The target is a DUF2625 family protein from Streptococcus, or possibly one domain of it: MKNILIKFETSNNAIDYRIDNEELLNGDNCEDTFDVNSISEIFGYITINRYLKILGNDPNFGLKWANNIYGNSYDKTSLLVAYDIFGGLFVIKDYQFGGEQIWYFAPDTMNWENLEITYKSFIKWICTDEFSLFYSDFPIEYIYSQSIKIEKDEVLLIYPYLWSKEYKTGVPSINVIPFKELFELNQDIYRQL

The binder starts as this nanobody, numbered sequentially along its chain: QVQLVETGGGLVQAGGSLRLSCATSGFTSDIFLSGWYRQAPGKERELVASIFKGGRTNYADSVKGRFTISRDNAKNTISLEMNSLKPDDTAVYYCNIYLSSDLTDSNWGQGTQVTVSS

In silico complex, binder last:
């Protein structure tokens, strides 16, 4: 696990994390142990570029909390492992039945995308320079210019909605709201489309 | 062995068009991210366009509206349609892929020269 900290420290992405179980971190460092269980036992959370949160063992706002929200509303067989401030969701499809592939719920298209990568590959990917290309169509620079504070379980409600035609013709308004509220809003919209 | 072969380069007048193609082979994994980069003499290699497996694209500001990246999964080819070419577009163009099996290991072609005369 010490190799992961080296990857975080040498990345051009801004990677912030909280270590909640330092004893597990001091074991043998092997990339083959970068599974959900290992990462979520060591870290409370990992945040990438202030817009992506990888869920760990935080007792209030970690993997268990997020999956109570996700599973009760949508899918109990899959595992939500990360979310972004735009309402995007990273989910291991059919995790209970041995599924390994990550799917992304895209809040800018309101569609699910199969990324066809494992959790281990996902953790490696967030460290690469190419990771930020995934978010090139999101209003990252505008959000940074607004001095917005995003804490704990907070995400952004952006209006007009990212998926709407109206989004492209104006300056969006941005409000900080709880993850649960944005998740439920997007789920309601997704069912109507 | 992963192989990428660029074709379609050449000499063209300003305002003209070219279509670059990248044939990929030597792998069984899906392509997660594909891109076209370019390098002019004395300059650093820069991203021109990229496309993710899900269809998300990214373009350098200097080529937006003029260039289009596309992917044909059945033929394992990545294409770059280049319109309204300018002398500043003169460079060696490289295709690049990241396979879903290893997102840290980029794979590059040998490049194809594009020269835009004034």
């Amino acid at each position: 696990m010490k190799n992961i900290l080296i990857k975080f420290e040498t990345s051009n992405n801004a990677i912030d994390y909280r270590i909640d179980n330092e004893e597990l971190l001091n074991g043998d460092n092997c990339e083959d142990t970068f599974d959900v269980n290992s990462i979520s036992e060591i870290f409370g959370y990992i945040t990438i570029n202030r817009y992506l949160k990888i869920l760990g063992n935080d007792p209030n706002f970690g993997l268990k909390w997020a999956n109570n929200i996700y599973g009760n509303s949508y899918d109990k067989t899959s595992l939500l492992v990360a979310y972004d401030i735009f309402g995007g969701l990273f989910v291991i499809k059919d995790y209970q039945f041995g599924g390994e592939q990550i799917w992304y719920f895209a809040p800018d298209t309101m569609n699910w995308e199969n990324l066809e990568i494992t959790y281990k590959s996902f953790i490696k990917w967030i460290c690469t320079d190419e990771f930020s290309l995934f978010y090139s169509d999101f209003p990252i620079e505008y959000i940074y210019s607004q001095s917005i504070k995003i804490e704990k379980d907070e995400v952004l409600l952006i209006y007009p909605y990212l998926w709407s035609k109206e989004y492209k013709t104006g300056v969006p308004s941005i409000n900080v709201i709880p993850f649960k509220e944005l998740f439920e809003l997007n789920q309601d919209i997704y069912r109507q489309l | 062995q992963v192989q990428l072969v660029e074709t379609g380069g050449g000499l063209v007048q300003a305002g003209g068009s070219l279509r670059l193609s990248c044939a990929t082979s030597g792998f069984t994994s899906d392509i997660f991210l594909s891109g076209w980069y370019r390098q002019a003499p004395g300059k650093e290699r820069e991203l021109v366009a990229s496309i993710f497996k899900g269809g998300r694209t990214n373009y350098a500001d200097s080529v937006k509206g003029r260039f289009t990246i596309s992917r044909d999964n059945a033929k394992n080819t990545i294409s770059l349609e280049m319109n309204s070419l300018k002398p500043d577009d003169t460079a060696v163009y490289y295709c690049n892929i990241y396979l879903s099996s290893d997102l840290t290991d980029s794979n590059w072609g040998q490049g194809t020269q594009v020269t835009v005369s004034s």

All structures and outcomes here are computational predictions, not measurements.

## Round 1: L33N, S50K and R56N

In the binder, CDR1's L33 rests against target E130, and CDR2's S50 grazes target L133. R56, also in CDR2, forms salt bridges with target D108 and E113 and leans on F134. Is predicted binding preserved, improved or reduced following L33N, S50K and R56N?

It is greatly reduced, and the starting design remains the template. The variant has no reliable pose from which to read new contacts. Losing arginine's charge beside two acidic residues is a plausible cost, but any of the mutations could contribute.

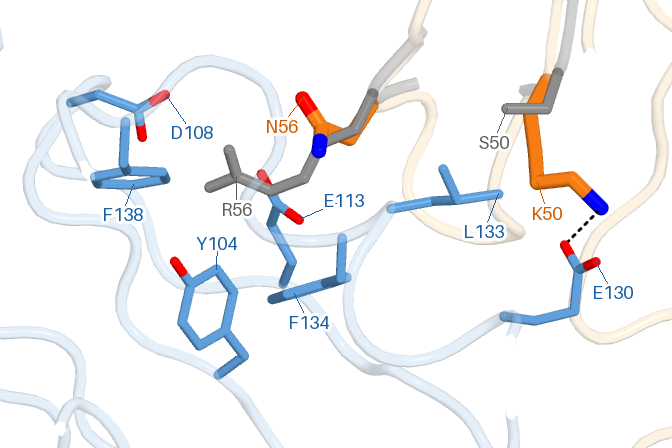
R56N and S50K near target D108, E113, E130, L133 and F134, with old side chains in gray, new ones in orange and target residues in blue. Dashes in these pictures mark polar contacts in a single prediction; a bond that most other predictions lack is treated as absent in the text.

## Round 2: Y98K

Binder Y98, in CDR3, lies against target E130 and hydrogen-bonds to it. With Y98K, would the binder be expected to hold on more firmly?

Yes, more firmly, and Y98K joins the template. Lysine keeps the packing and forms a salt bridge with E130. Pairing opposite charges probably gains more than the tyrosine's hydrogen bond gives, even though binder F32 loses touch with target L115.

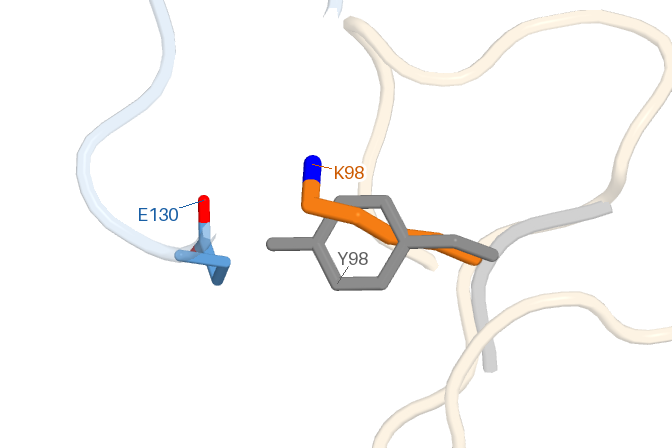
Y98K beside target E130.

## Round 3: L33I and T104D

Binder L33 sits against target E130, while T104, in CDR3, rests on target K124. Were the binder to carry L33I and T104D, how would it fare in the model?

Better than the template, so both are carried forward. I33 keeps the E130 contact. D104 still packs against K124 and forms salt bridges with both it and target K7, though it also approaches the acidic target E31. Binder S100 gains a backbone hydrogen bond to target S121. The charge pairs are an appealing explanation, but this round cannot separate the mutations.

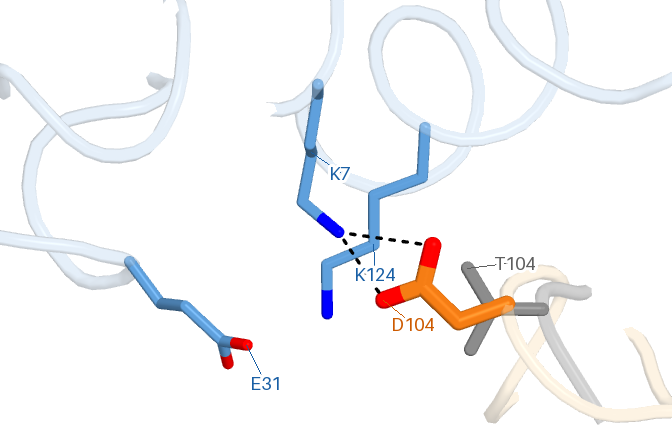
T104D among target K7, E31 and K124.

## Round 4: T57P

Binder T57, in CDR2, only brushes target S136 and D137. Is the T57P variant predicted to bind worse?

Yes, far worse, and it is dropped. Proline grazes only D137. Over in CDR3, L103 loses target I117, and D104 loses its packing and salt bridge with target K124. Proline restricts the backbone and lacks an amide hydrogen, so it may distort CDR2 enough to disturb how the whole binder sits.

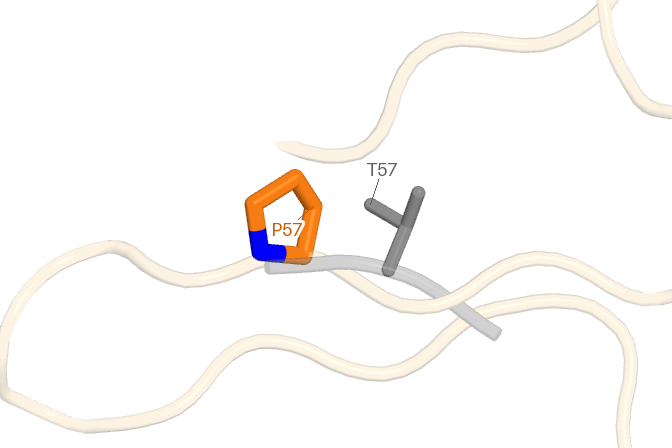
T57P, with no target residue close enough to be drawn.

## Round 5: D30E

Binder D30, in CDR1, lies near target E116, another negative charge. In the model, does D30E tighten or loosen the complex?

Neither to any clear degree, so D30 stays. The longer glutamate is still close to E116, and any repulsion presumably persists.

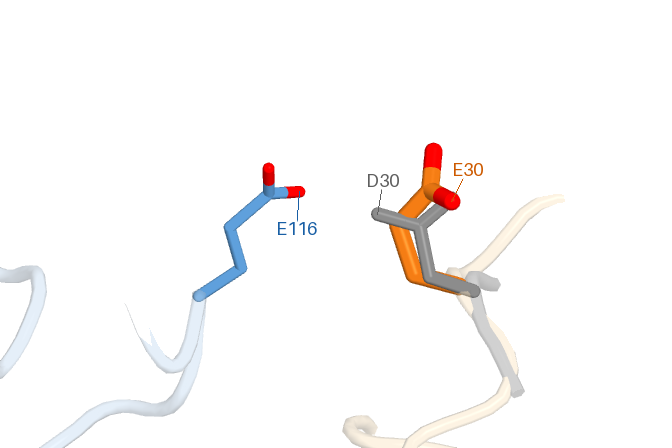
D30E near target E116.

## Round 6: N58S

In the template, CDR2's N58 packs against target L133 and S136. Is predicted binding preserved, improved or reduced following N58S?

It is improved, and S58 enters the template. Serine keeps the L133 contact and gives up S136. A smaller side chain may fit more comfortably here, although the contacts alone do not explain the gain.

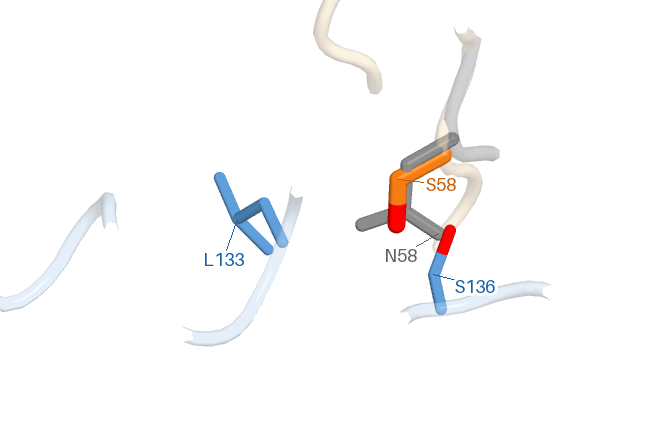
N58S beside target L133 and S136.

## Round 7: S50R and N96S

Binder S50 lightly touches target L133, and N96, in CDR3, lightly touches target E130. With S50R and N96S, would the modelled binder grip more firmly?

No, much less firmly, and neither is kept. R50 packs against E130 and L133 and forms a salt bridge with E130, while S96 makes no lasting contact. The new bridge looks attractive, but arginine may crowd a site where binder K98 already pairs with E130. This round alone cannot assign the blame.

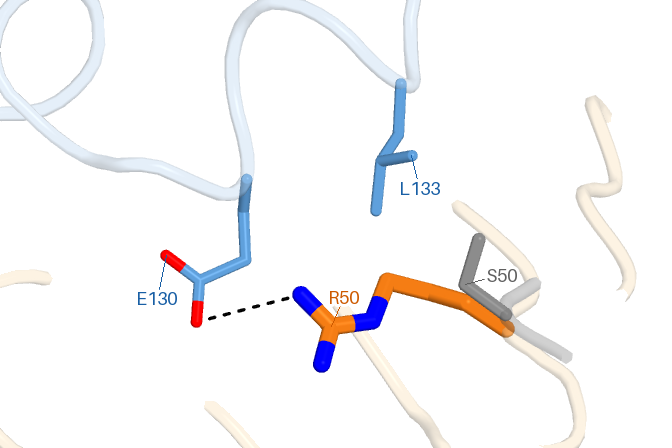
S50R beside target E130 and L133.

## Round 8: S100A

The template's S100, in CDR3, skims target E116, I117 and S121. Were the binder to carry S100A, how would its predicted binding compare?

It would be on par with the template, which keeps serine. A100 hydrogen-bonds to S121 through its backbone, an interaction that needs no particular side chain. The serine hydroxyl appears to add little.

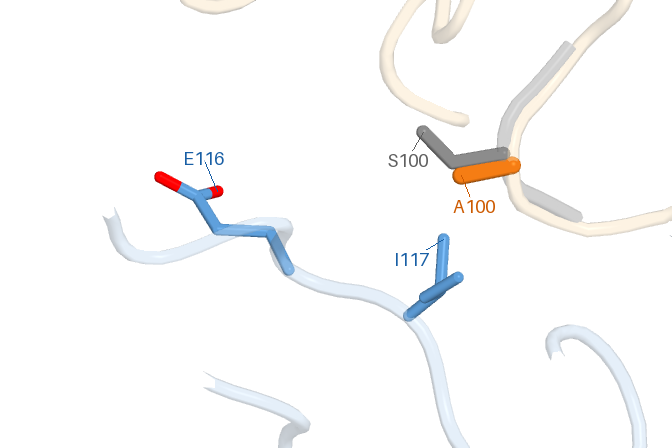
S100A near target E116 and I117.

## Round 9: N96S

Binder N96 makes only glancing contact with target E130. Is a variant with N96S alone expected to bind worse?

No, about equally, and the template is unchanged. S96 has no persistent contact with the target, so the asparagine's light touch seems dispensable. This points to S50R as the likely source of the large loss in round 7, despite its salt bridge.

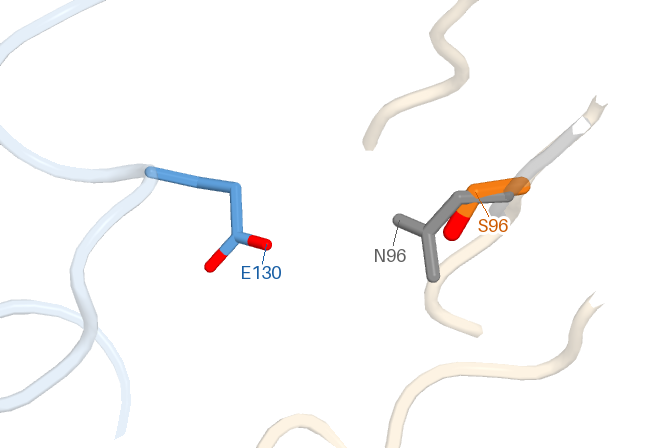
N96S near target E130.

## Round 10: S58D and N96F

Binder S58 rests on target L133, and N96 sits just within reach of target E130. Do S58D and N96F tighten or loosen the modelled complex?

They loosen it greatly and are discarded. D58 contacts target S136 instead of L133, and F96 packs against E130. Aspartate brings negative charge to an already acidic surface, while phenylalanine may shield E130 from water without offering a polar partner. Either could be costly.

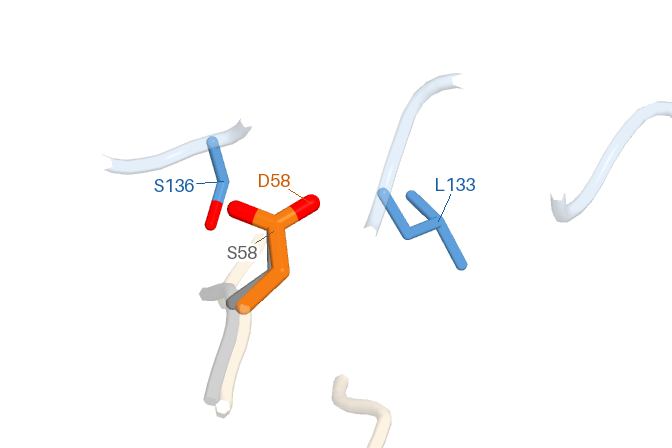
S58D beside target L133 and S136.

## Round 11: I33H and R56H

Binder I33 packs against target E130, while R56 forms salt bridges with target D108 and E113 and lies on F134. Is predicted binding preserved, improved or reduced following I33H and R56H?

It is sharply reduced, so the template stands. H33 still meets E130. H56 keeps F134 and hydrogen-bonds to E113, but both salt bridges disappear, and binder S58 loses target L133. Histidine is shorter than arginine and usually uncharged, probably a poor match for this acidic patch. As in round 1, however, positions 33 and 56 change together.

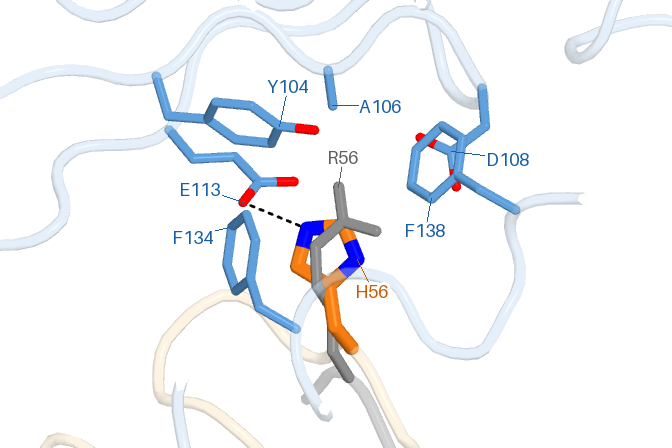
R56H among target Y104, D108, E113 and F134.

## Round 12: I33L and S58N

The template's I33 contacts target E130, and its S58 contacts target L133. With I33L and S58N restoring the starting residues, would the binder be expected to hold on more firmly?

No, less firmly, and both are set aside. L33 keeps the E130 contact, while N58 trades L133 for packing and a hydrogen bond with target S136. The loss agrees with round 6, which favors serine over asparagine, and leaves open whether I33L matters.

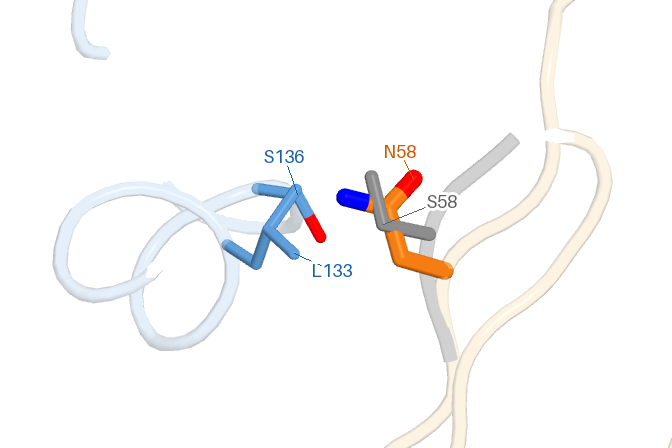
S58N beside target L133 and S136.

## Round 13: S100T and D104N

Binder S100 brushes target E116, I117 and S121. D104 packs on target K124 and forms salt bridges with it and K7, close to E31. Were the binder to carry S100T and D104N, how would it fare in the model?

Worse than the template, so neither is adopted. T100 packs against I117, but N104 only grazes the two lysines. The missing salt bridges are a likely cause, though threonine may also play a part.

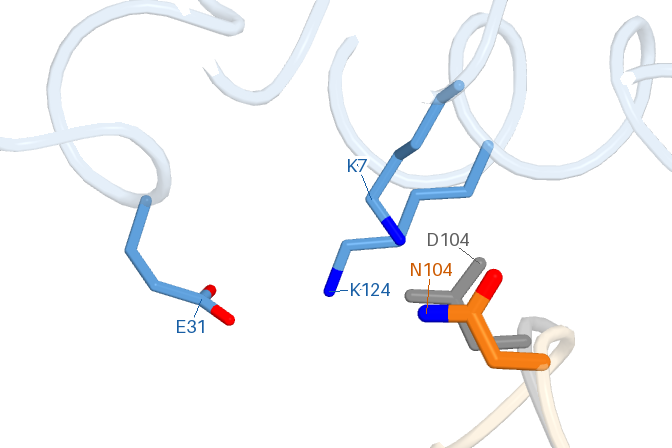
D104N near target K7, E31 and K124.

## Round 14: D104N

Binder D104 pairs with target K7 and K124, with the like-charged target E31 nearby. Is a variant with only D104N predicted to bind worse?

Yes, worse, and aspartate stays. N104 makes just faint contact with all three, while binder S58 loses target L133 and binder L103 loses target I117. Asparagine has nearly the same shape as aspartate, so charge is the likely difference. In this pose, attraction to the lysines seems to outweigh repulsion from E31.

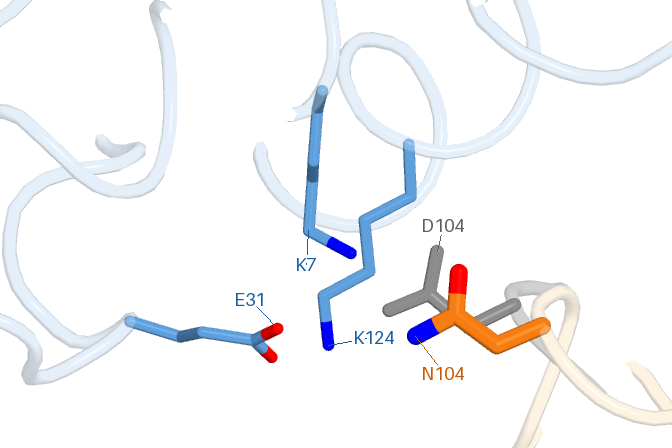
D104N alone, with target K7, E31 and K124.

## Round 15: G54S, S58N and L103I

In CDR2, G54 has no stable target contact and S58 touches target L133. In CDR3, L103 nestles against target I117, S121 and W125. Do G54S, S58N and L103I tighten or loosen the computed complex?

They loosen it, and none is retained. S54 reaches target E113, N58 adds packing and a hydrogen bond with target S136, and I103 exchanges I117 for target K124. Added contacts do not guarantee a better prediction. Asparagine at 58 is already disfavored, so the other two mutations cannot be judged individually.

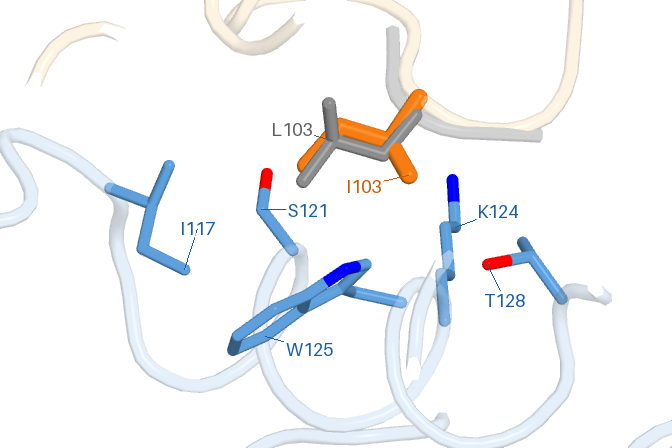
L103I among target I117, S121, K124 and W125.

## Round 16: F32D, F52L and S106R

Binder F32, in CDR1, packs against target I117 and W125. F52, in CDR2, lies on target W125, L133 and F134, and S106, in CDR3, skims target E130. Is predicted binding preserved, improved or reduced following F32D, F52L and S106R?

It is improved, and all three enter the template. The binder shifts its pose. D32 keeps I117 and hydrogen-bonds to target S121, L52 packs against target L115, W125 and F134, and R106 has no sustained contact.

Binder I33 now reaches W125, and framework L47 gains target D129 and E130. Binder D30 moves away from target E116, while the salt bridges from binder K53 to E116 and from binder R56 to target D108 are lost. Replacing two bulky rings may let the binder settle more snugly, but no single mutation can take the credit.

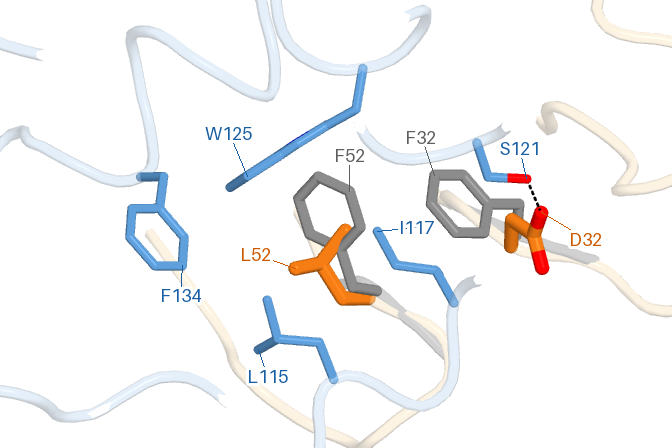
F52L and F32D with target L115, I117, S121, W125 and F134, the old binder laid onto the new pose.

## Round 17: S50H

In the shifted pose, binder S50 packs against target E130. With S50H, would the binder be expected to hold on more firmly?

No, less firmly, so serine remains. H50 packs against E130 and target L133 and hydrogen-bonds to the E130 backbone. Lysine, arginine and histidine at this position all appear in poorer designs, suggesting that there is little room for a large side chain.

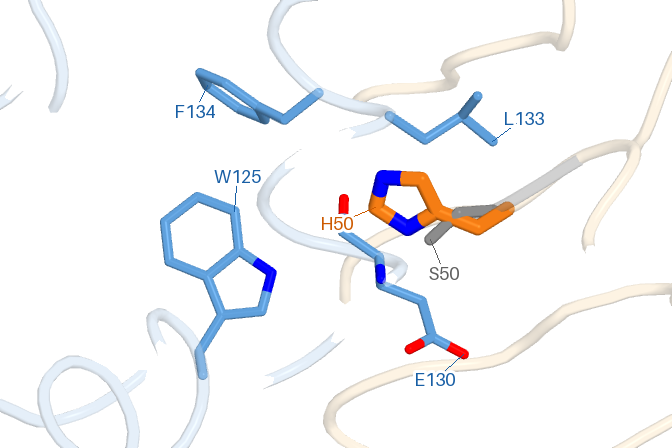
S50H among target W125, E130, L133 and F134.

## What the predictions favor

The best design comes from round 16 and carries F32D, L33I, F52L, N58S, Y98K, T104D and S106R. It has a confidently modelled interface and is predicted to bind far better than the starting nanobody.

Its sequence is: QVQLVETGGGLVQAGGSLRLSCATSGFTSDIDISGWYRQAPGKERELVASILKGGRTSYADSVKGRFTISRDNAKNTISLEMNSLKPDDTAVYYCNIKLSSDLDDRNWGQGTQVTVSS

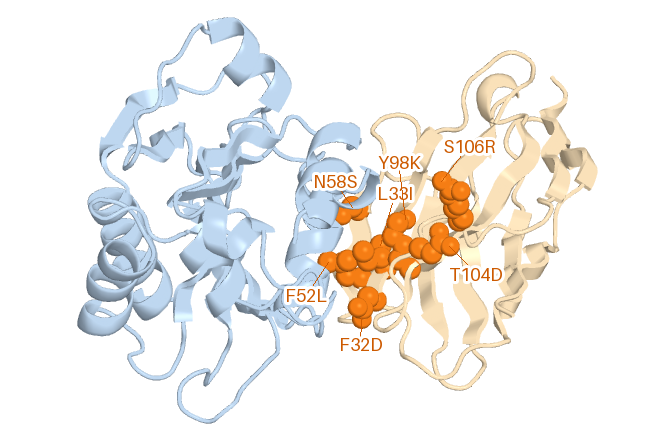
The final complex, with the target in pale blue, the binder in pale orange and side chains that differ from the start as orange spheres.

The predictions favor well-placed positive charges against this target's acidic residues. Lysine at binder position 98, paired with target E130, has direct support. Arginine at 56, paired with target E113, also looks valuable, though it is never changed alone. Aspartate at 104 is favored while it reaches target K7 and K124, but those bridges are absent from the final pose.

Aliphatic side chains cover the target's hydrophobic surface: binder I33 and L52 meet W125, L52 also meets L115 and F134, and L47 meets L133. Polar contacts complete the interface, with binder D32 hydrogen-bonding to target S121, Y37 to E130, and the G54 backbone to that of L115. The binder's Y59 backbone and K64 engage target S136, and K64 pairs with target D137.

The predictions favor small serines at binder positions 50 and 58, and tolerate modest swaps at 30, 96 and 100. They argue against proline at 57, bulk at 50, asparagine at 58 and, less certainly, aspartate at 58 or removing the charge at 56.